# Shaping a minibinder against a bacterial four-helix bundle protein

The target is a four-helix bundle protein from bacteria.

Target sequence: MKIERFEDIKAWQEARVLVKMIYNATRSDRDFTGDYRFREQIQGASVSIMSNIAEGFSRRTTKEFVQFLFIAKGSVAEVQSQLYVALDQSYINGEKFDEFYSQSDEVARLISGFISYVLNKDKPHEPQERNKLKQLNELNKPEMLKEPK

Starting binder sequence: MTAAERMRKEFRAYRLIYLQEEPDFTPEEKADYLAWRAAYEKGDEEEFRRALDRATDAFMRVDLRIAAR

The two are predicted to dock like this:
């Protein structure tokens, strides 16, 4: 996986999808829209996922990067808890809840996988491990990344 | 971001993850989390930062085990 900018990080890309889903939902139901305090909290938690991945990427050490990735994962957990509130208040229906929760699980999984990737890339101890990391990076060539349009 | 703001963000995030993943923590990993949480609750910023390294290592190990299933 070749990562040159935080936008190249899959976890960040899928977090962006989740943020779009949440913002659309906050505008799609009159009662959800009118619950300003709750709306602000879930929107903020979802945006924080993207922000913490990006901020961690800017840090100089792998340790700080990983700590911000865990902050981002915690923001996913916050969104997941809030989705139950949105369901219970009928701000979203069960189909939307399942859709949003599934997307949030995907984001959390990608963050955890990226933490493992970052740690293994930073300290390979054997030539075979380093060759495997190089092969994974080649699979993330630009033509294999998200297509525009 | 101030040190205090970062500290509050870290506390909230790790606690929420812990609540989700606690069944997968070993007793030693749980002890590292609880020591870190205790430092935060006492307001001991130096111990909070030192204990966070151990807590982060515990969370990383738990994540690896979950991913292997």
């Amino acid at each position: 996986m070749k990562i040159e900018r935080f936008e190249d990080i899959k976890a960040w890309q899928e977090a962006r999808v989740l943020v779009k889903m949440i913002y659309n939902a906050t505008r799609s139901d009159r009662d959800f829209t009118g619950d300003y305090r709750f709306r602000e909290q879930i929107q903020g938690a979802s945006v924080s996922i993207m922000s913490n991945i990006a901020e961690g990427f800017s840090r100089r050490t792998t340790k700080e990067f990983v700590q911000f990735l865990f902050i981002a994962k915690g923001s996913v957990a916050e969104v997941q808890s809030q989705l139950y509130v949105a369901l219970d208040q009928s701000y979203i229906n069960g189909e939307k809840f399942d859709e949003f929760y599934s997307q949030s699980d995907e984001v959390a999984r990608l963050i955890s996988g990226f933490i493992s990737y970052v740690l293994n890339k930073d300290k390979p101890h054997e030539p075979q491990e380093r060759n495997k990391l190089k092969q994974l990076n080649e699979l993330n060539k630009p033509e294999m990344l998200k297509e525009p349009k | 971001m101030t040190a205090a703001e970062r500290m509050r963000k870290e506390f909230r995030a790790y606690r929420l993850i812990y609540l989700q993943e606690e069944p997968d923590f070993t007793p030693e990993e749980k002890a590292d989390y609880l020591a870190w949480r205790a430092a935060y609750e006492k307001g001991d910023e130096e111990e909070f930062r030192r204990a966070l390294d151990r807590a982060t290592d515990a969370f990383m190990r738990v994540d690896l085990r979950i991913a292997a299933r």

All structures and binding effects described here are computed, and would need confirming by experiment.

## 1. Glu21Asp

Glu21, in the binder's first helix, forms a salt bridge with target Lys73. With aspartate there, the predicted grip on the target is far looser than that of the starting design, which remains the running best. No reliable binding pose emerges. A carboxylate held closer to the backbone may be poorly placed or may unsettle the helix.

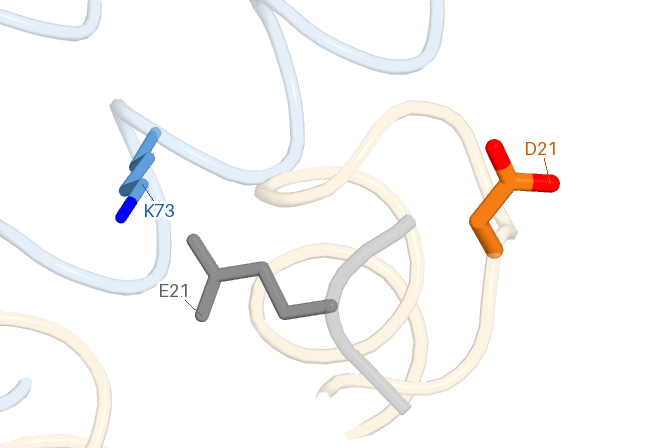
Glu21Asp overlaid on the earlier pose beside target Lys73, with the old side chain gray, the new one orange and target residues blue. Only one of the repeated predictions is pictured each time, with dashes for its possible hydrogen bonds; the text counts only contacts that most of the models share.

## 2. Met60Glu

Met60, in the binder's third helix, rests against target Val66, Phe70 and Leu119. The Met60Glu design stands about level with the running best in predicted binding and is not kept. Glu60 retains that packing and pairs with target Lys63, whose other salt bridge shifts from binder Asp53 to Asp57. Glutamate's methylene groups probably substitute for part of methionine's nonpolar chain.

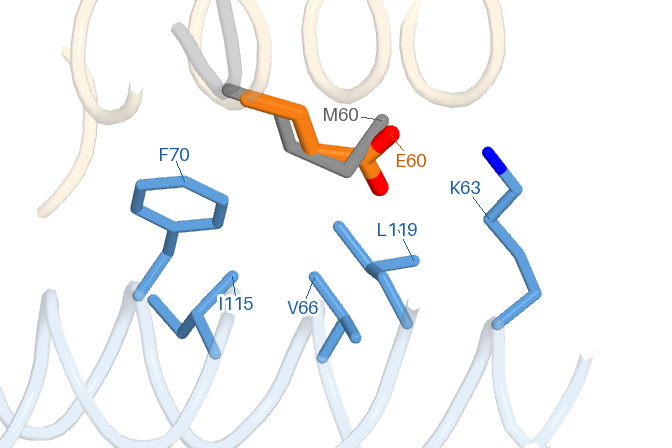
Met60Glu among target Lys63, Val66, Phe70, Ile115 and Leu119.

## 3. Glu21Ser

Binder Glu21, the partner of target Lys73, becomes a small, neutral serine. This design roughly matches the running best in modelled binding and is not adopted. Ser21 makes no lasting target contact, and target Lys63 again trades binder Asp53 for Asp57. The bridge from position 21 thus seems dispensable, suggesting that aspartate brings a penalty of its own.

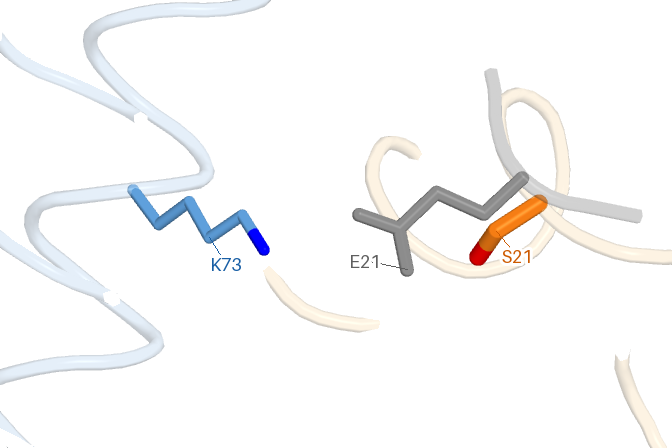
Glu21Ser beside target Lys73.

## 4. Thr56Leu

Thr56, in the binder's third helix, lies against target Phe70. The leucine variant's computed grip is much looser than before. The complex has no well-defined arrangement, perhaps because the larger side chain crowds the ring or because a useful hydroxyl is gone.

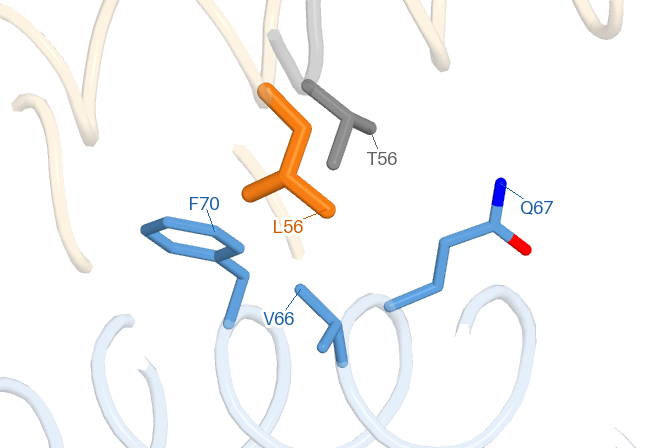
Thr56Leu overlaid on the earlier pose, with target Val66, Gln67 and Phe70.

## 5. Leu52Phe

Leu52, in the binder's third helix, only grazes target Gln67. With phenylalanine there, the design stands far ahead in predicted binding and becomes the running best.

Phe52 packs against target Gln67, while binder Thr56 gains a hydrogen bond to Gln67 and packing against both it and Lys63. Binder Met1 leaves target Phe68, and binder Arg6 loses its salt bridge to Glu64 and hydrogen bond to Gln67. The broad ring plausibly seats the third helix well enough to outweigh these losses.

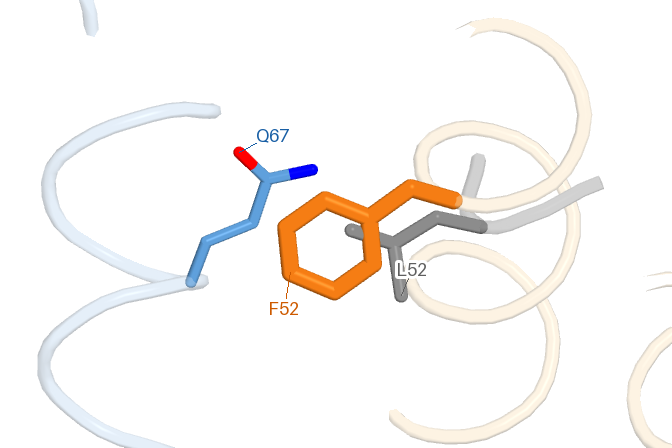
Leu52Phe beside target Gln67.

## 6. Phe59Trp

Phe59, in the binder's third helix, meets target Phe70. The binder carrying tryptophan there is predicted to underperform the running best by a wide margin. It cannot be placed on the target with confidence, which suggests that the indole is too large for this space.

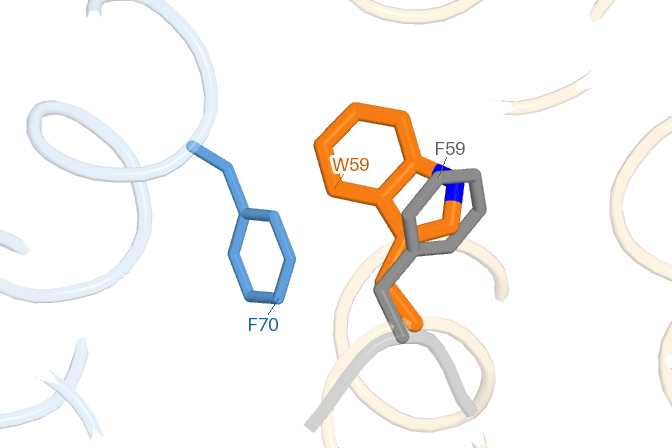
Phe59Trp beside target Phe70.

## 7. Ala13Gly

Ala13, in the binder's first helix, touches target Ile71. The glycine variant's expected grip is far looser than the running best's, and its pose is uncertain. Removing the methyl group probably costs both a close nonpolar fit and helix stability.

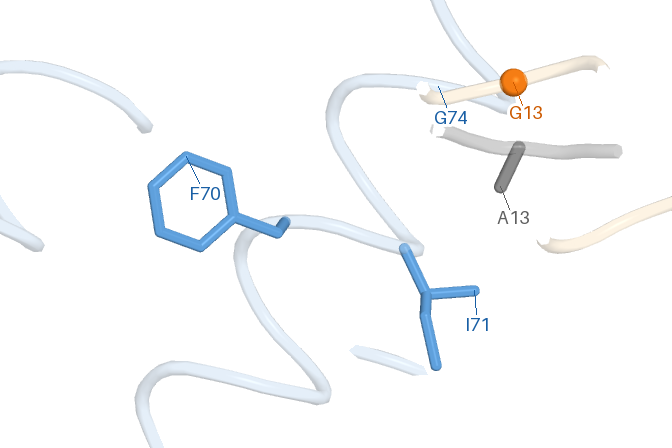
Ala13Gly with target Phe70, Ile71 and Gly74.

## 8. Phe59Thr

Binder Phe59 gives up the ring that contacts target Phe70 for a small, branched threonine. The design ranks far below the running best in computed binding. Thr59 still reaches Phe70, but binder Thr56 no longer packs against target Lys63. With both larger and smaller replacements disfavored, phenylalanine appears to offer a well-matched surface.

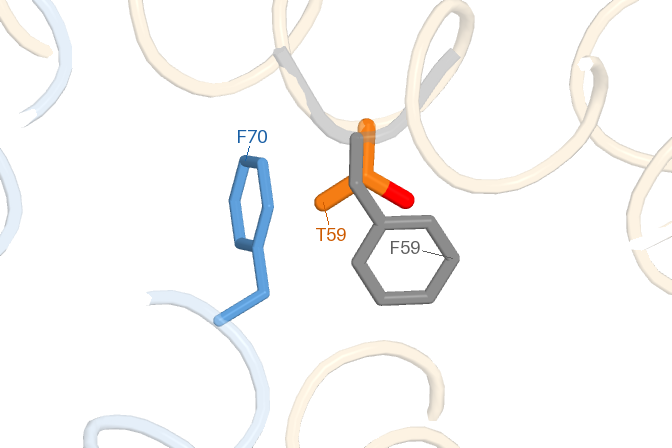
Phe59Thr beside target Phe70.

## 9. Phe52Asn

Binder Phe52, which leans on target Gln67, becomes asparagine. This design falls far short of the running best in predicted binding. Asn52 scarcely reaches Gln67, and binder Asp63 loses its hydrogen bond to target Ser112. The earlier contacts of binder Met1 and Arg6 return without compensating, supporting the inference that a broad surface at position 52 matters more.

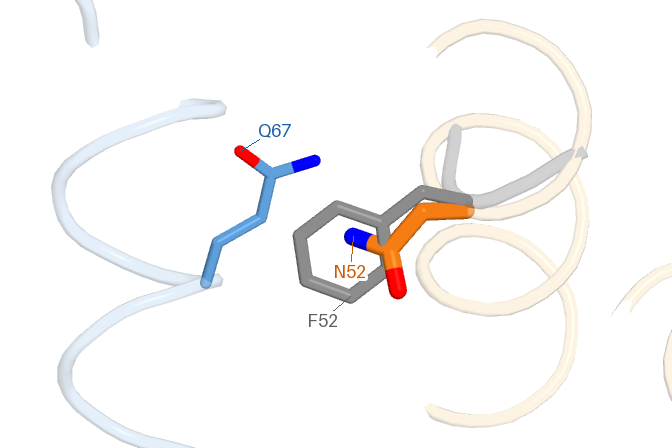
Phe52Asn beside target Gln67.

## 10. Asp53Gly

In the running best, Asp53 of the third helix hydrogen-bonds to target Gln67. With glycine there, the modelled grip is much looser. No dependable pose is found, possibly because the change both removes that bond and makes the helix more flexible.

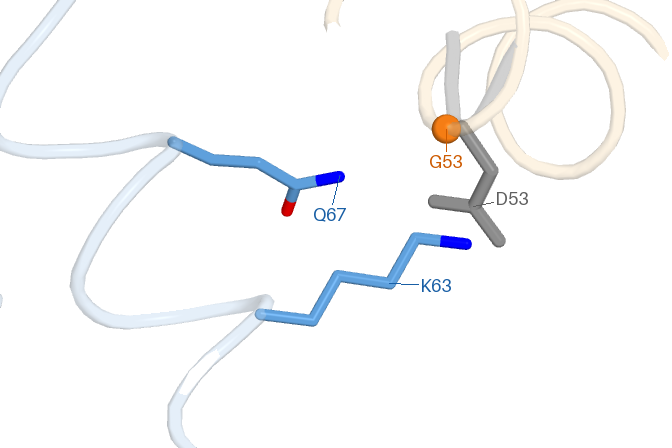
Asp53Gly with target Lys63 and Gln67.

## 11. Glu10Arg

Glu10, in the binder's first helix, now only brushes target Ile71, and arginine reverses its charge. The design stands far behind the running best in predicted binding, with no clear placement on the target. So slight a contact does not explain the result, though altered charge balance could contribute.

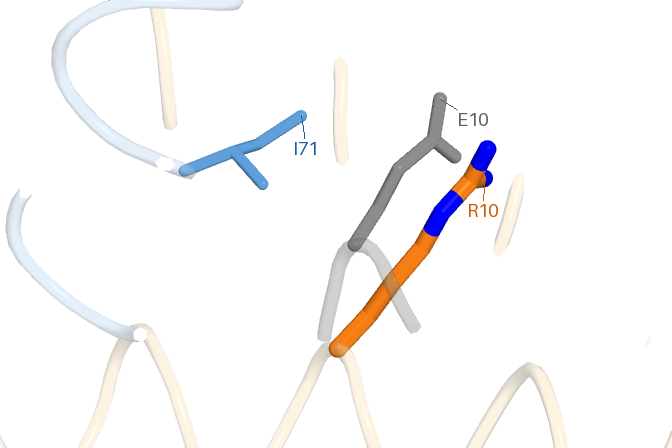
Glu10Arg beside target Ile71.

## 12. Ile17Tyr

Ile17, in the binder's first helix, nestles against target Phe70, Lys73 and Gly74. The binder carrying tyrosine there is expected to bind far less well than the running best. Its pose is unresolved, and the long, polar-tipped ring probably cannot fit where isoleucine sits.

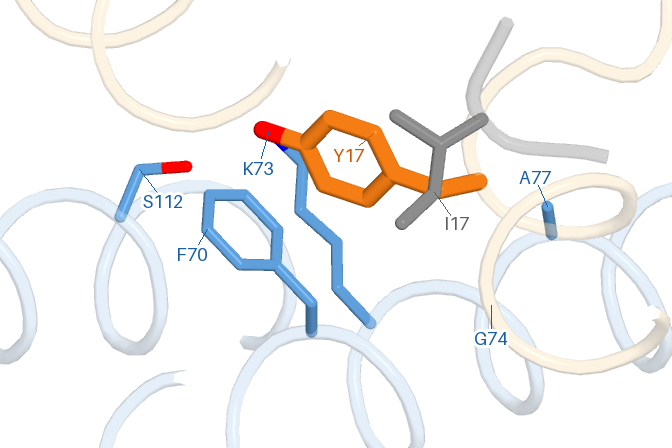
Ile17Tyr overlaid on the earlier pose, with target Phe70, Lys73, Gly74, Ala77 and Ser112.

## 13. Arg69Leu

Arg69, in the binder's C-terminal loop, has no persistent contact with the target. The leucine variant's predicted grip is far looser than the running best's, and no trustworthy pose emerges. The interface contacts offer no explanation.

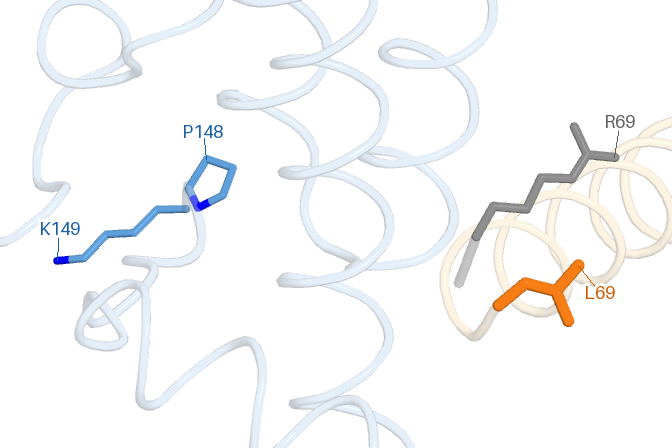
Arg69Leu with target Pro148 and Lys149.

## 14. Leu16Asn

Leu16, in the binder's first helix, lies against target Glu78. With asparagine there, the design outranks the running best in computed binding, and the change is carried forward alongside Leu52Phe.

Asn16 packs against target Gly74 and hydrogen-bonds to its backbone. Glycine leaves the main chain accessible, so a compact amide likely suits this spot better than a nonpolar group beside a carboxylate.

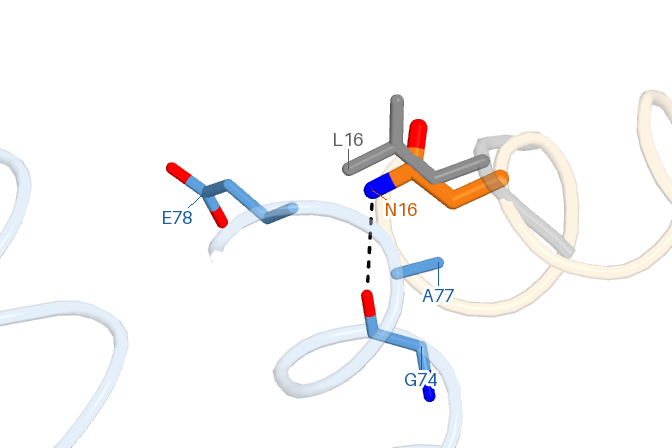
Leu16Asn with target Gly74, Ala77 and Glu78.

## 15. Ile17Gln

Binder Ile17, still against target Phe70, Lys73 and Gly74, becomes glutamine. This design is predicted to underperform the new running best greatly and has no convincing bound arrangement. A flexible, polar side chain presumably cannot reproduce isoleucine's compact nonpolar packing.

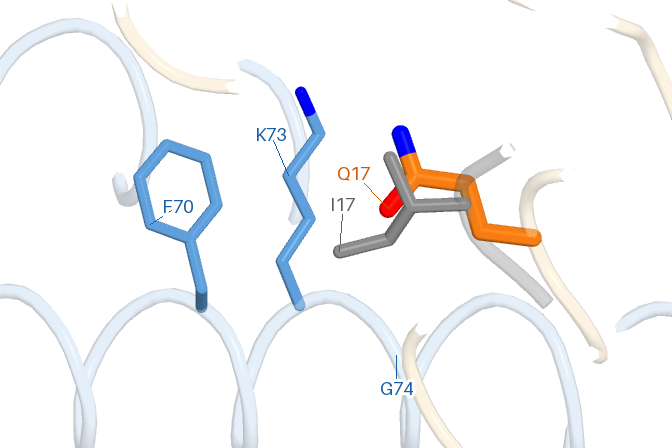
Ile17Gln overlaid on the earlier pose, with target Phe70, Lys73 and Gly74.

## 16. Ile17Val

Valine shortens binder Ile17 by one carbon at the same patch of target Phe70, Lys73 and Gly74. The variant's modelled grip is far looser than before.

Val17 touches only Lys73. Binder Leu64 gains contact with target Leu119, but the binder loses the Arg12 salt bridge to Glu78, the Thr56 packing against Phe70 and the Asp63 hydrogen bond to Ser112. Isoleucine's exact shape appears to help position both helices.

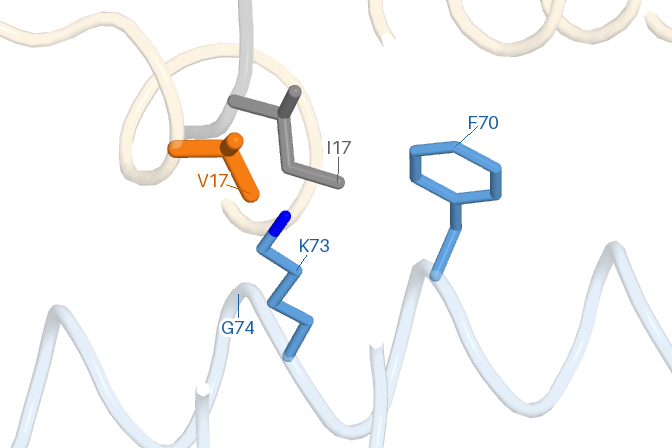
Ile17Val with target Phe70, Lys73 and Gly74.

## 17. Met60Glu

Binder Met60, against target Val66, Phe70 and Leu119, again becomes glutamate, now with Phe52 and Asn16 present. The design stands about even with the running best in predicted binding and is not kept. Glu60 preserves the packing and adds a salt bridge to target Lys63, which binder Asp53 now also touches. The cost of partly burying a charge may cancel the gain.

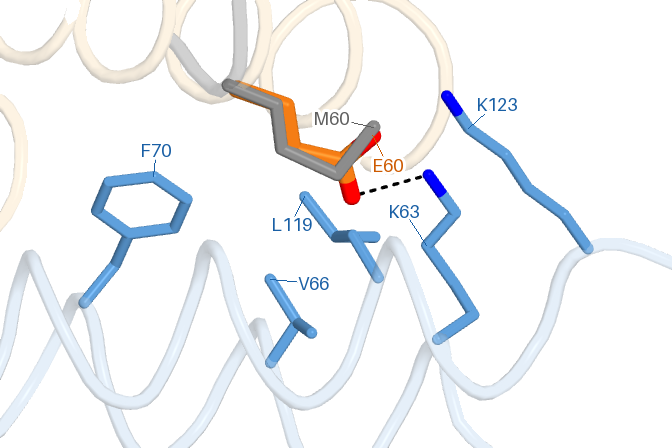
Met60Glu among target Lys63, Val66, Phe70, Leu119 and Lys123.

## What the target wants from a binder

The best design overall is design 14, which carries Leu52Phe and Leu16Asn. It has a confidently modelled interface and is predicted to bind far better than the starting design.

Final binder sequence: MTAAERMRKEFRAYRNIYLQEEPDFTPEEKADYLAWRAAYEKGDEEEFRRAFDRATDAFMRVDLRIAAR

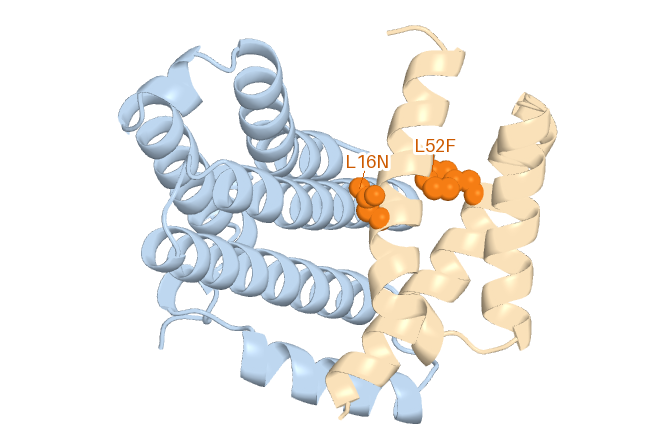
The final complex, with the target pale blue, the binder pale orange and the side chains introduced by Leu16Asn and Leu52Phe as orange spheres.

The predictions favor two binder helices fitted closely around target Phe70, which meets binder Tyr14, Ile17, Thr56, Phe59, Met60 and Asp63. On the first helix, they favor alanine at 13 against target Ile71, a small amide at 16 for the Gly74 backbone, and specifically isoleucine at 17. On the third, they favor phenylalanine at 52 and 59, with aspartate at 53 and threonine at 56 hydrogen-bonding to target Gln67. Binder Arg12 and Asp63 form salt bridges with target Glu78 and Lys73, respectively, though neither position is varied here.

There is some latitude at position 60, which accepts methionine or glutamate, and at 21, which accepts glutamate or serine but not aspartate. Beyond that, the predictions argue against glycine at 13 or 53, resized side chains at 17, 56 or 59, and small or flexible polar replacements at 17 or 52. They also disfavor Glu10Arg and Arg69Leu, so a residue with little target contact should not be assumed free to change.